Scientist: This site on a Clostridiaceae N-acetyltransferase mixes aromatic and aliphatic side chains with charges of both signs. How does a binder cover the greasy parts while giving the charged ones suitable partners?

The target is: MIITVSEKNIQEAAKIHSISWKDSHIDFCSKDFIEKHNTENQIMYIRNEIKLGKIMYILIENYPVGIVSVHDNVIENLYVLPNEQGNGYGTKLLLFAISKCKNEPILWILNNNKRAYKLYSKYGFKKTGNINILSESISEIEMKKSQS

The starting design, an 89-residue minibinder, is: MSEEEEEFAKRLRKLLKKVKKLHKNRDKATEEDIEEVFNEFAELYKRLKKVKEVRKELHETFMLIAEIRADFEGKDVRKVMREMMKRLQ

The two are predicted to dock like this:
């Protein structure tokens, strides 16, 4: 079941975001900065994202396992708890997010995230050639799904 | 590494110490503090970006400044990194 994140369930969404954010940034952010991405701080982050017009969704199986956010046609914050990866939850969240996009879906992946690249490629996303350099070794790569 | 590059590397190490102190107290950092260390870093980056011997120190200094600025502005650190990289180019 995928439902919208609101004040009723924001703590569960923030917990997933905290765990998944730390896992995805451990290779390039400082330990002290990573430790500050606790549940309480991620509640404030999610509130701000919602204020900026993003809609966040949470996937609930037997318990909350993943999140995704959408703003117009941009898919962001697609996270599945590390211990729940490999169960098809990323696919469920991705397909749901695609259905919520107003235009051809666009997303950005970190250049070192082979799992995300495989998932998005499988569902019709292709690299656009647009790249945002974040550091000497970290880049964001734009991918887009053309309308069927 | 050339003698000129060694001099810039020494300045980078000095800046890194300064940035580490600012980072530990980043809740008290001002916009002026952050811009001062970024501008100093930008000057060194121009000279050192292709120097393999200081690549780790360049990366660490860049990331700590990005983290200070992210906390200061209440922004996602990847957005800050993107903005900083555009300014360095």
């Amino acid at each position: 079941m995928i439902i919208t994140v609101s004040e009723k369930n924001i703590q569960e969404a923030a917990k997933i975001h905290s765990i998944s954010w730390k896992d995805s940034h451990i290779d390039f952010c400082s330990k002290d900065f990573i430790e500050k991405h606790n549940t309480e701080n991620q509640i404030m982050y999610i509130r701000n994202e919602i204020k900026l017009g993003k809609i966040m969704y949470i996937l609930i199986e037997n318990y909350p396992v993943g999140i995704v956010s959408v703003h117009d046609n941009v898919i962001e914050n697609l996270y599945v708890l590390p211990n729940e990866q490999g169960n098809g939850y990323g696919t469920k969240l991705l397909l749901f997010a695609i259905s919520k996009c107003k235009n051809e879906p666009i997303l950005w992946i970190l250049n070192n995230n082979k799992r995300a690249y495989k998932l998005y490629s499988k569902y019709g996303f292709k690299k656009t050639g647009n790249i945002n350099i974040l550091s000497e070794s970290i880049s964001e790569i734009e991918m887009k799904k053309s309308q069927s | 590494m050339s003698e000129e590059e060694e001099e810039f590397a020494k300045r980078l190490r000095k800046l890194l110490k300064k940035v580490k102190k600012l980072h530990k107290n980043r809740d008290k950092a001002t916009e002026e503090d952050i811009e001062e260390v970024f501008n100093e870093f930008a000057e060194l980056y121009k000279r050192l970006k292709k120097v393999k011997e200081v690549r780790k120190e360049l990366h660490e200094t860049f990331m700590l400044i990005a983290e200070i600025r992210a906390d200061f502005e209440g922004k996602d650190v990847r957005k800050v990194m993107r903005e900083m990289m555009k300014r360095l180019q």

Colleague: Every structure and binding effect here is computed, not observed. The binder mainly presents helices 3 and 4. Its E67, A70, D71 and V77 surround target F33, while its R78 and R82 pair with target E140.

Scientist: The first trial is D71E, in helix 3. What happens?

Colleague: Predicted binding is stronger. Like the aspartate, the glutamate lies against target F33 and forms a salt bridge with K36. Its extra methylene may let it reach the lysine more comfortably. D71E enters the working design.

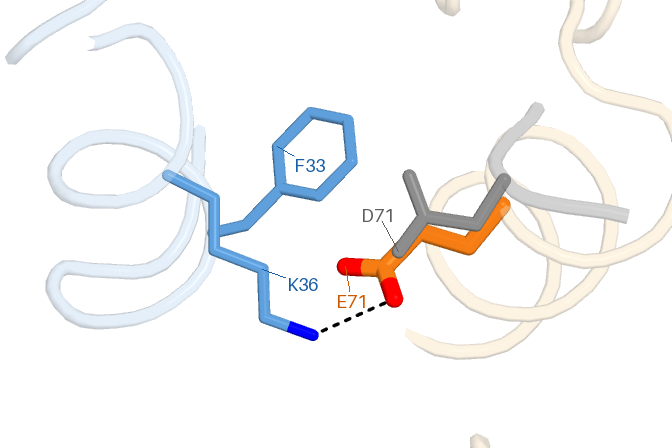
D71E beside target F33 and K36, with the old side chain gray, the new one orange and target residues blue. These views use one predicted model apiece and draw its polar contacts as dashes; a bond that most other predictions lack is treated as absent in the text.

Scientist: And M85R, in helix 4?

Colleague: Predicted binding is about the same. Methionine rests on target I133, L134 and S135; arginine keeps only I133, adding a hydrogen bond to its backbone. That bond may offset the lost packing. M85 stays.

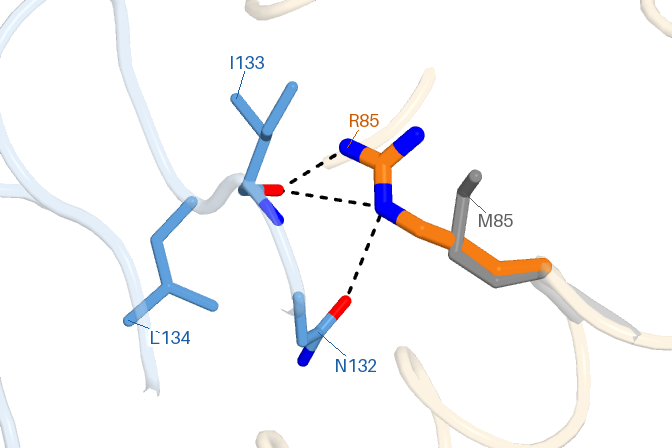
M85R near target N132, I133 and L134, with the old binder overlaid on the new pose.

Scientist: What about L64S+A70V, both in helix 3?

Colleague: The pair makes predicted binding weaker. L64 only grazes target S30, and serine finds no lasting partner. Valine meets target F33 as alanine does. Both replacements favor helices less, which could matter, but their effects can't be separated.

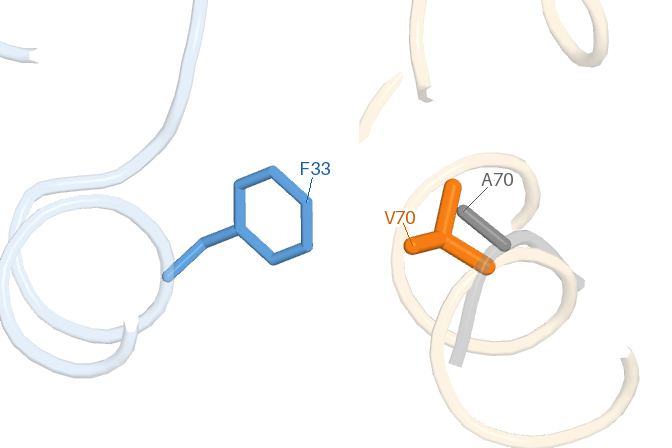
A70V next to target F33.

Scientist: How does V77Y, in helix 4, fare?

Colleague: Predicted binding is much weaker. Valine nestles against target W21 and F33, whereas the tyrosine variant has no reliable placement. The larger ring may not fit this version of the interface, so the edit is dropped.

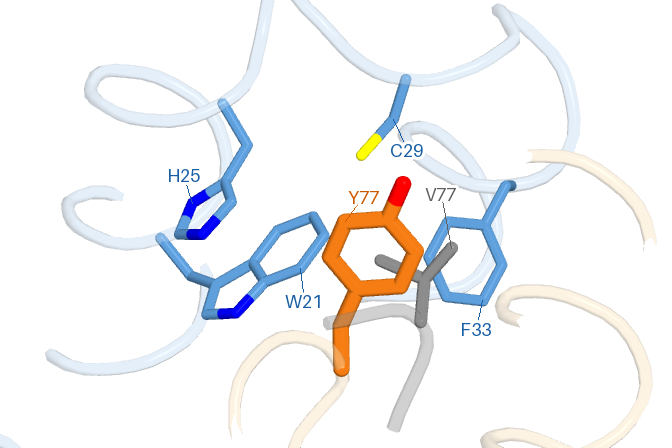
V77Y with target W21, H25, C29 and F33.

Scientist: What comes of R26S+F62M, in a loop and helix 3?

Colleague: Predicted binding gets stronger. R26 pairs with target D32 but sits near the positive K36; serine instead hydrogen-bonds to K36. F62 lies on target L134 and S135, while methionine just brushes I133. The binder shifts, bringing its H59, M63 and D76 onto target I133, L134 and Y45, respectively. Less repulsion or better seating could explain the gain. Both edits carry forward.

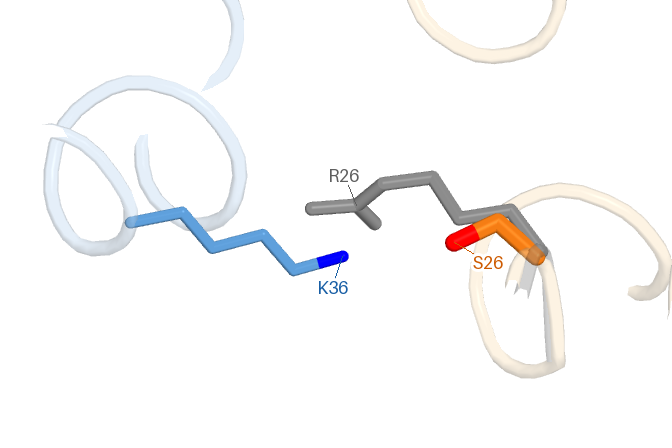
R26S near target K36, with the old binder overlaid on the new pose.

Scientist: And D76W+R78S, in a loop and helix 4?

Colleague: Predicted binding is far weaker, and the complex is uncertain. Binder D76 rests on target Y45. R78 reaches across target H25, F28, L110 and L134, hydrogen-bonds to the W108 backbone and pairs with E140. Serine has neither that reach nor that charge, though the bulky tryptophan may also contribute.

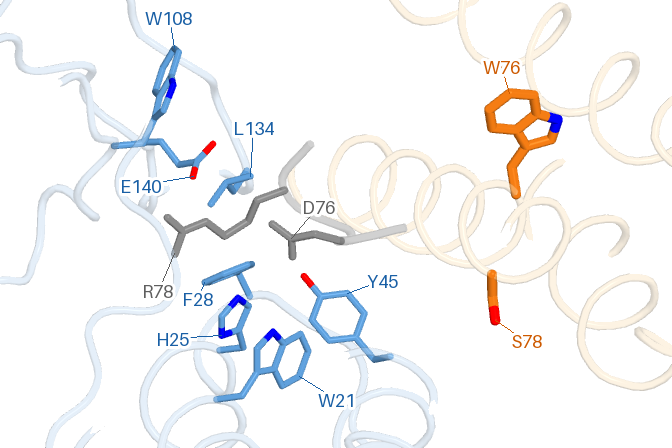
D76W+R78S overlaid on the earlier pose, with target W21, H25, F28, Y45, W108, L134 and E140.

Scientist: What does E67D+E71R do in helix 3?

Colleague: It leaves predicted binding much weaker, with no dependable pose. E67 hydrogen-bonds to target S30, including its backbone, and leans on F33; aspartate may fall short. Arginine at 71 would replace the salt bridge to target K36 with repulsion.

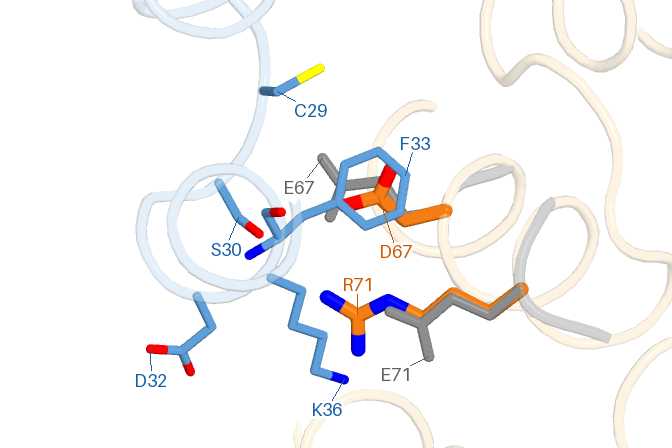
E67D+E71R overlaid on the earlier pose, with target C29, S30, D32, F33 and K36.

Scientist: And E67Q+E71K, at the same positions?

Colleague: Again, predicted binding is much weaker. Glutamine touches target C29 and F33 and still bonds to S30, but loses the backbone bond, perhaps because its amide is a poorer acceptor than a carboxylate. Lysine puts positive charge beside target K36, which also loses its bond to binder S26. Both glutamates stay.

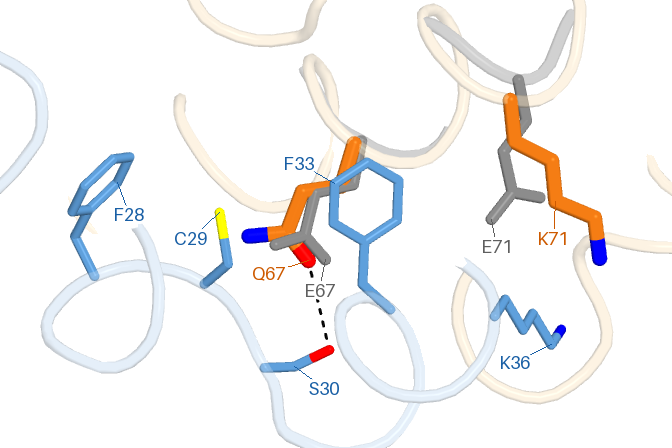
E67Q+E71K among target F28, C29, S30, F33 and K36.

Scientist: How about V77Y+K79E, in helix 4?

Colleague: Predicted binding is stronger. Tyrosine keeps valine's contacts with target W21 and F33, adds C29 and L134, and hydrogen-bonds to the L134 backbone. Position 79 gains a salt bridge with target K54, but trades attraction to target E49 and E76 for repulsion. Both edits join the working design.

Since V77Y alone was harmful on an earlier design, context seems to matter. The shift accompanying R26S+F62M may have made room, or K79E may help.

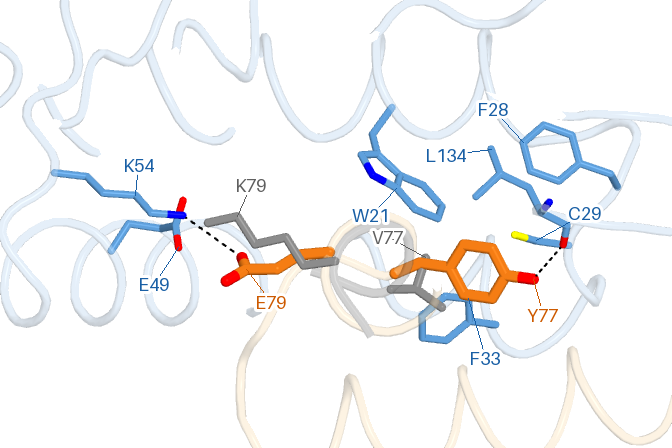
V77Y+K79E with target W21, F28, C29, F33, E49, K54 and L134.

Scientist: What about A70L+M81H, in helices 3 and 4?

Colleague: Predicted binding becomes far weaker. Leucine still meets target F33, and histidine keeps methionine's contact with L134 while hydrogen-bonding to N132. However, binder S26 loses its bond to target K36, and Y77 leaves target W21. Extra bulk at 70 or polarity at 81 may unsettle the fit.

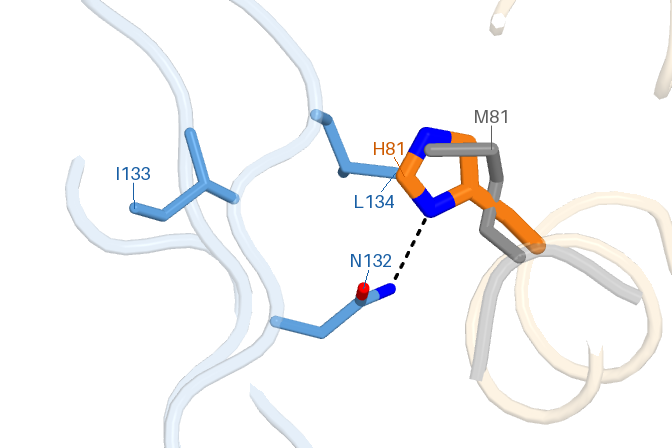
M81H beside target N132, I133 and L134.

Scientist: And R82I, in helix 4?

Colleague: That edit alone makes predicted binding much weaker. Arginine lies along target W108, N132 and E140, forming a salt bridge with E140. Isoleucine retains only N132, and binder Y77 loses target W21 and L134. This spot appears to need length and positive charge.

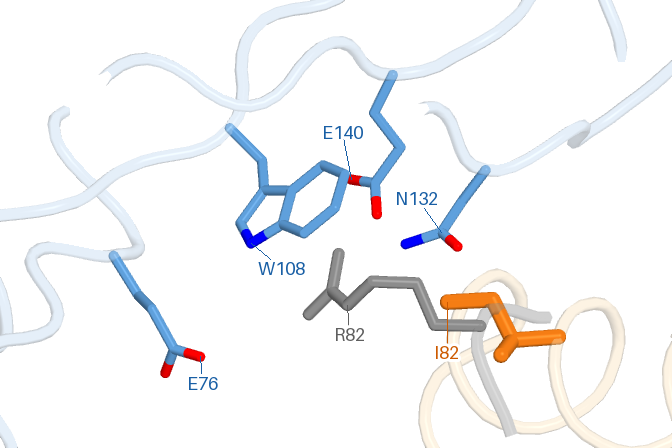
R82I with target E76, W108, N132 and E140.

Scientist: What happens with E71Q+G74T, in helix 3 and the following loop?

Colleague: Predicted binding is essentially unchanged. Glutamine replaces the salt bridge to target K36 with a hydrogen bond and touches F33. Threonine keeps glycine's backbone bond to target N48 and adds packing on Y45. A neutral partner for K36 seems tolerable, at least in this pair. Neither edit is kept.

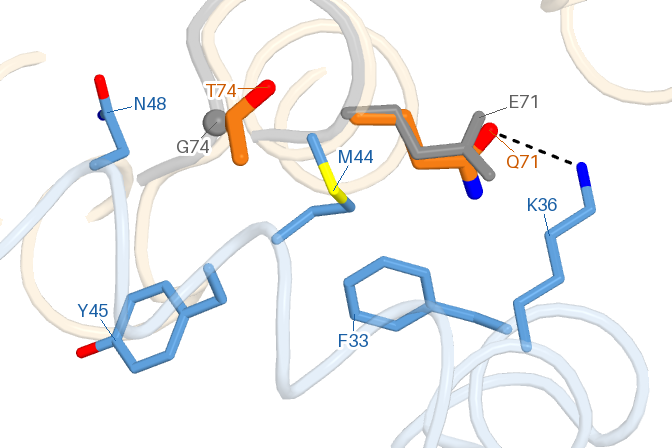
E71Q+G74T near target F33, K36, M44, Y45 and N48.

Scientist: And Y77I+M85R, in helix 4?

Colleague: Predicted binding is weaker. Isoleucine keeps target W21, C29 and F33, but loses tyrosine's packing and hydrogen bond at L134. Arginine again touches target I133, as methionine does, and bonds to its backbone. M85R made little difference earlier, so losing tyrosine is the likelier cause.

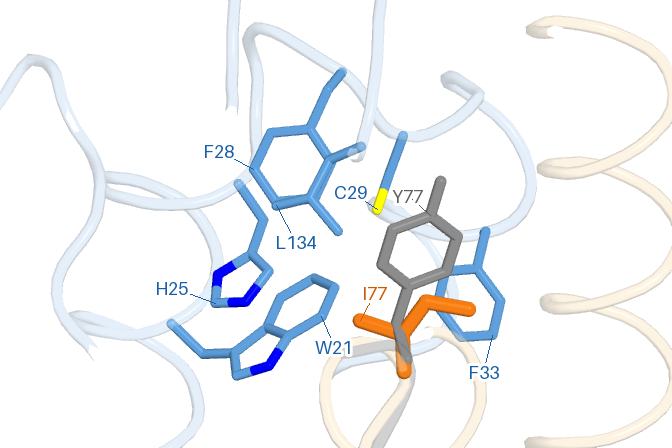
Y77I among target W21, H25, F28, C29, F33 and L134.

Scientist: How does M63L, in helix 3, turn out?

Colleague: Predicted binding is far weaker. Methionine sits against target C29, whereas leucine only skims F28 and L134. Binder Y77 gains target H25 and F28 but loses its bond to the L134 backbone, and A70 leaves target F33. Leucine's shape may disturb its neighbors.

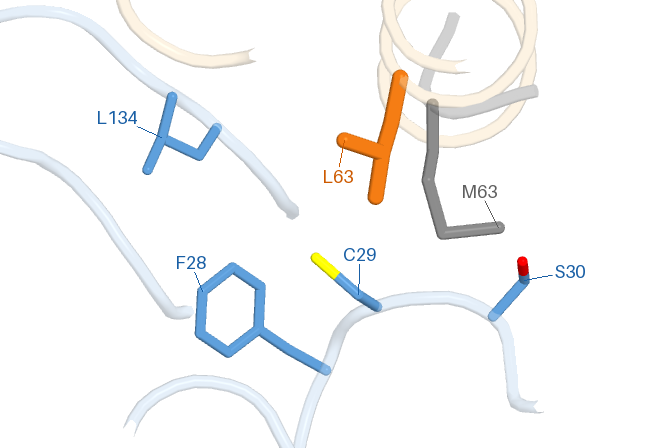
M63L near target F28, C29, S30 and L134.

Scientist: What about H23D+M62I, in helices 1 and 3?

Colleague: Together they make predicted binding much weaker. H23 scarcely reaches target S30 and D32, while aspartate forms a salt bridge with K36. Isoleucine loses methionine's faint contact with target I133. The binder sits differently, so the new bridge may come at the expense of the overall fit.

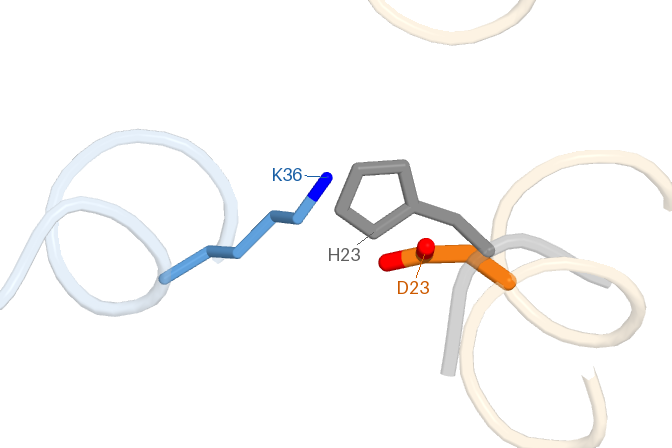
H23D near target K36, with the old binder overlaid on the new pose.

Scientist: And M63V, in helix 3?

Colleague: Predicted binding stays about level. Valine trades target C29 for S135, and binder Y77 gains target F28 without losing its backbone bond. Valine is branched too, so branching alone can't explain leucine's result; the smaller side chain may simply intrude less. M63 stays.

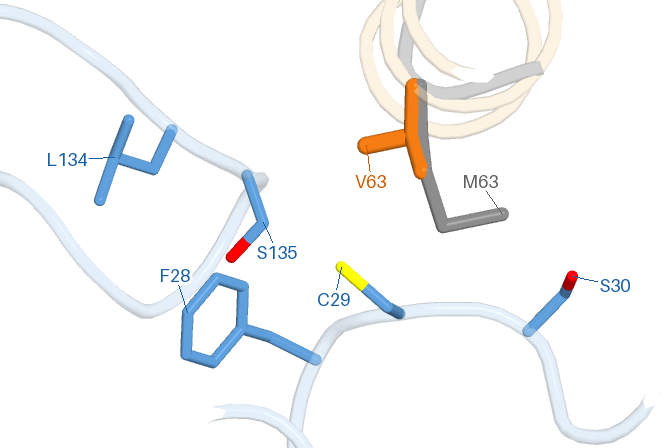
M63V with target F28, C29, S30, L134 and S135.

Scientist: What does H23S+E67Q do, in helices 1 and 3?

Colleague: Predicted binding is much weaker, and no trustworthy pose emerges. H23 is marginal beside target S30 and D32, whereas E67 bonds to S30 and rests on F33. That points toward the lost carboxylate, although E67 never changes alone.

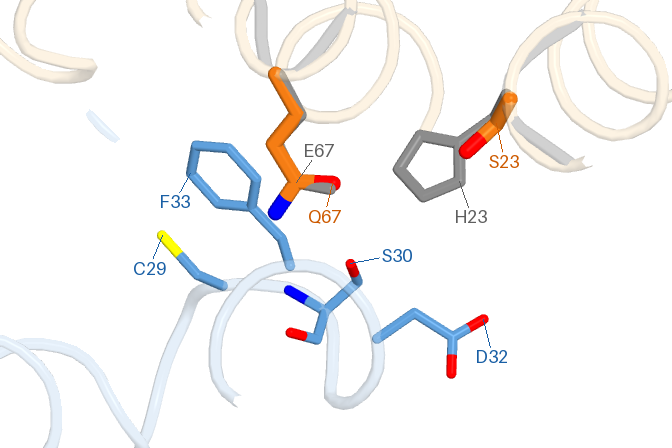
H23S+E67Q overlaid on the earlier pose, with target C29, S30, D32 and F33.

Scientist: Which design is best overall?

Colleague: The one carrying R26S+F62M+D71E+V77Y+K79E. Its predicted binding is much stronger than the starting design's, and its modelled interface is confident.

Its sequence is: MSEEEEEFAKRLRKLLKKVKKLHKNSDKATEEDIEEVFNEFAELYKRLKKVKEVRKELHETMMLIAEIRAEFEGKDYREVMREMMKRLQ

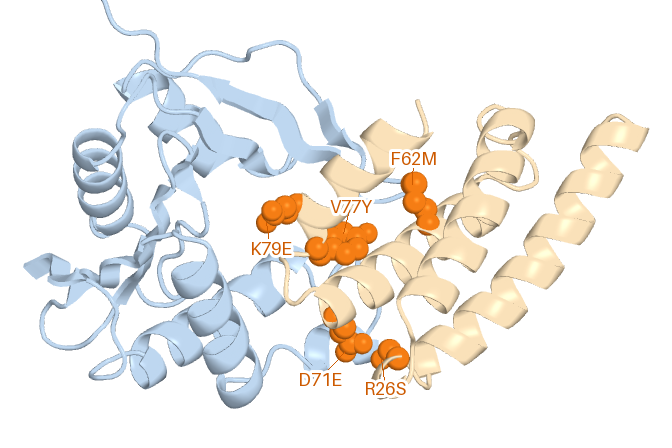
The final complex, with the target pale blue, the binder pale orange and side chains that differ from the start as orange spheres.

Scientist: So what does this target want from a binder?

Colleague: The predictions favor arginine at binder position 82, and probably 78, combining long packing surfaces with salt bridges to target E140. They favor glutamate at 67 for target S30, and glutamate at 71 for target K36, with glutamine a possible substitute there. Tyrosine at 77 can span target W21, C29, F33 and L134, but its benefit depends on context.

Around these, they support methionine or valine at binder position 63 and, less certainly, alanine at 70 and methionine at 81. Binder S26, M62 and E79 are supported only in combinations, while position 85 tolerates arginine. They argue against positive charge near target K36, shortening the arginines, leucine at 63, and adding a polar contact at the cost of the surrounding fit.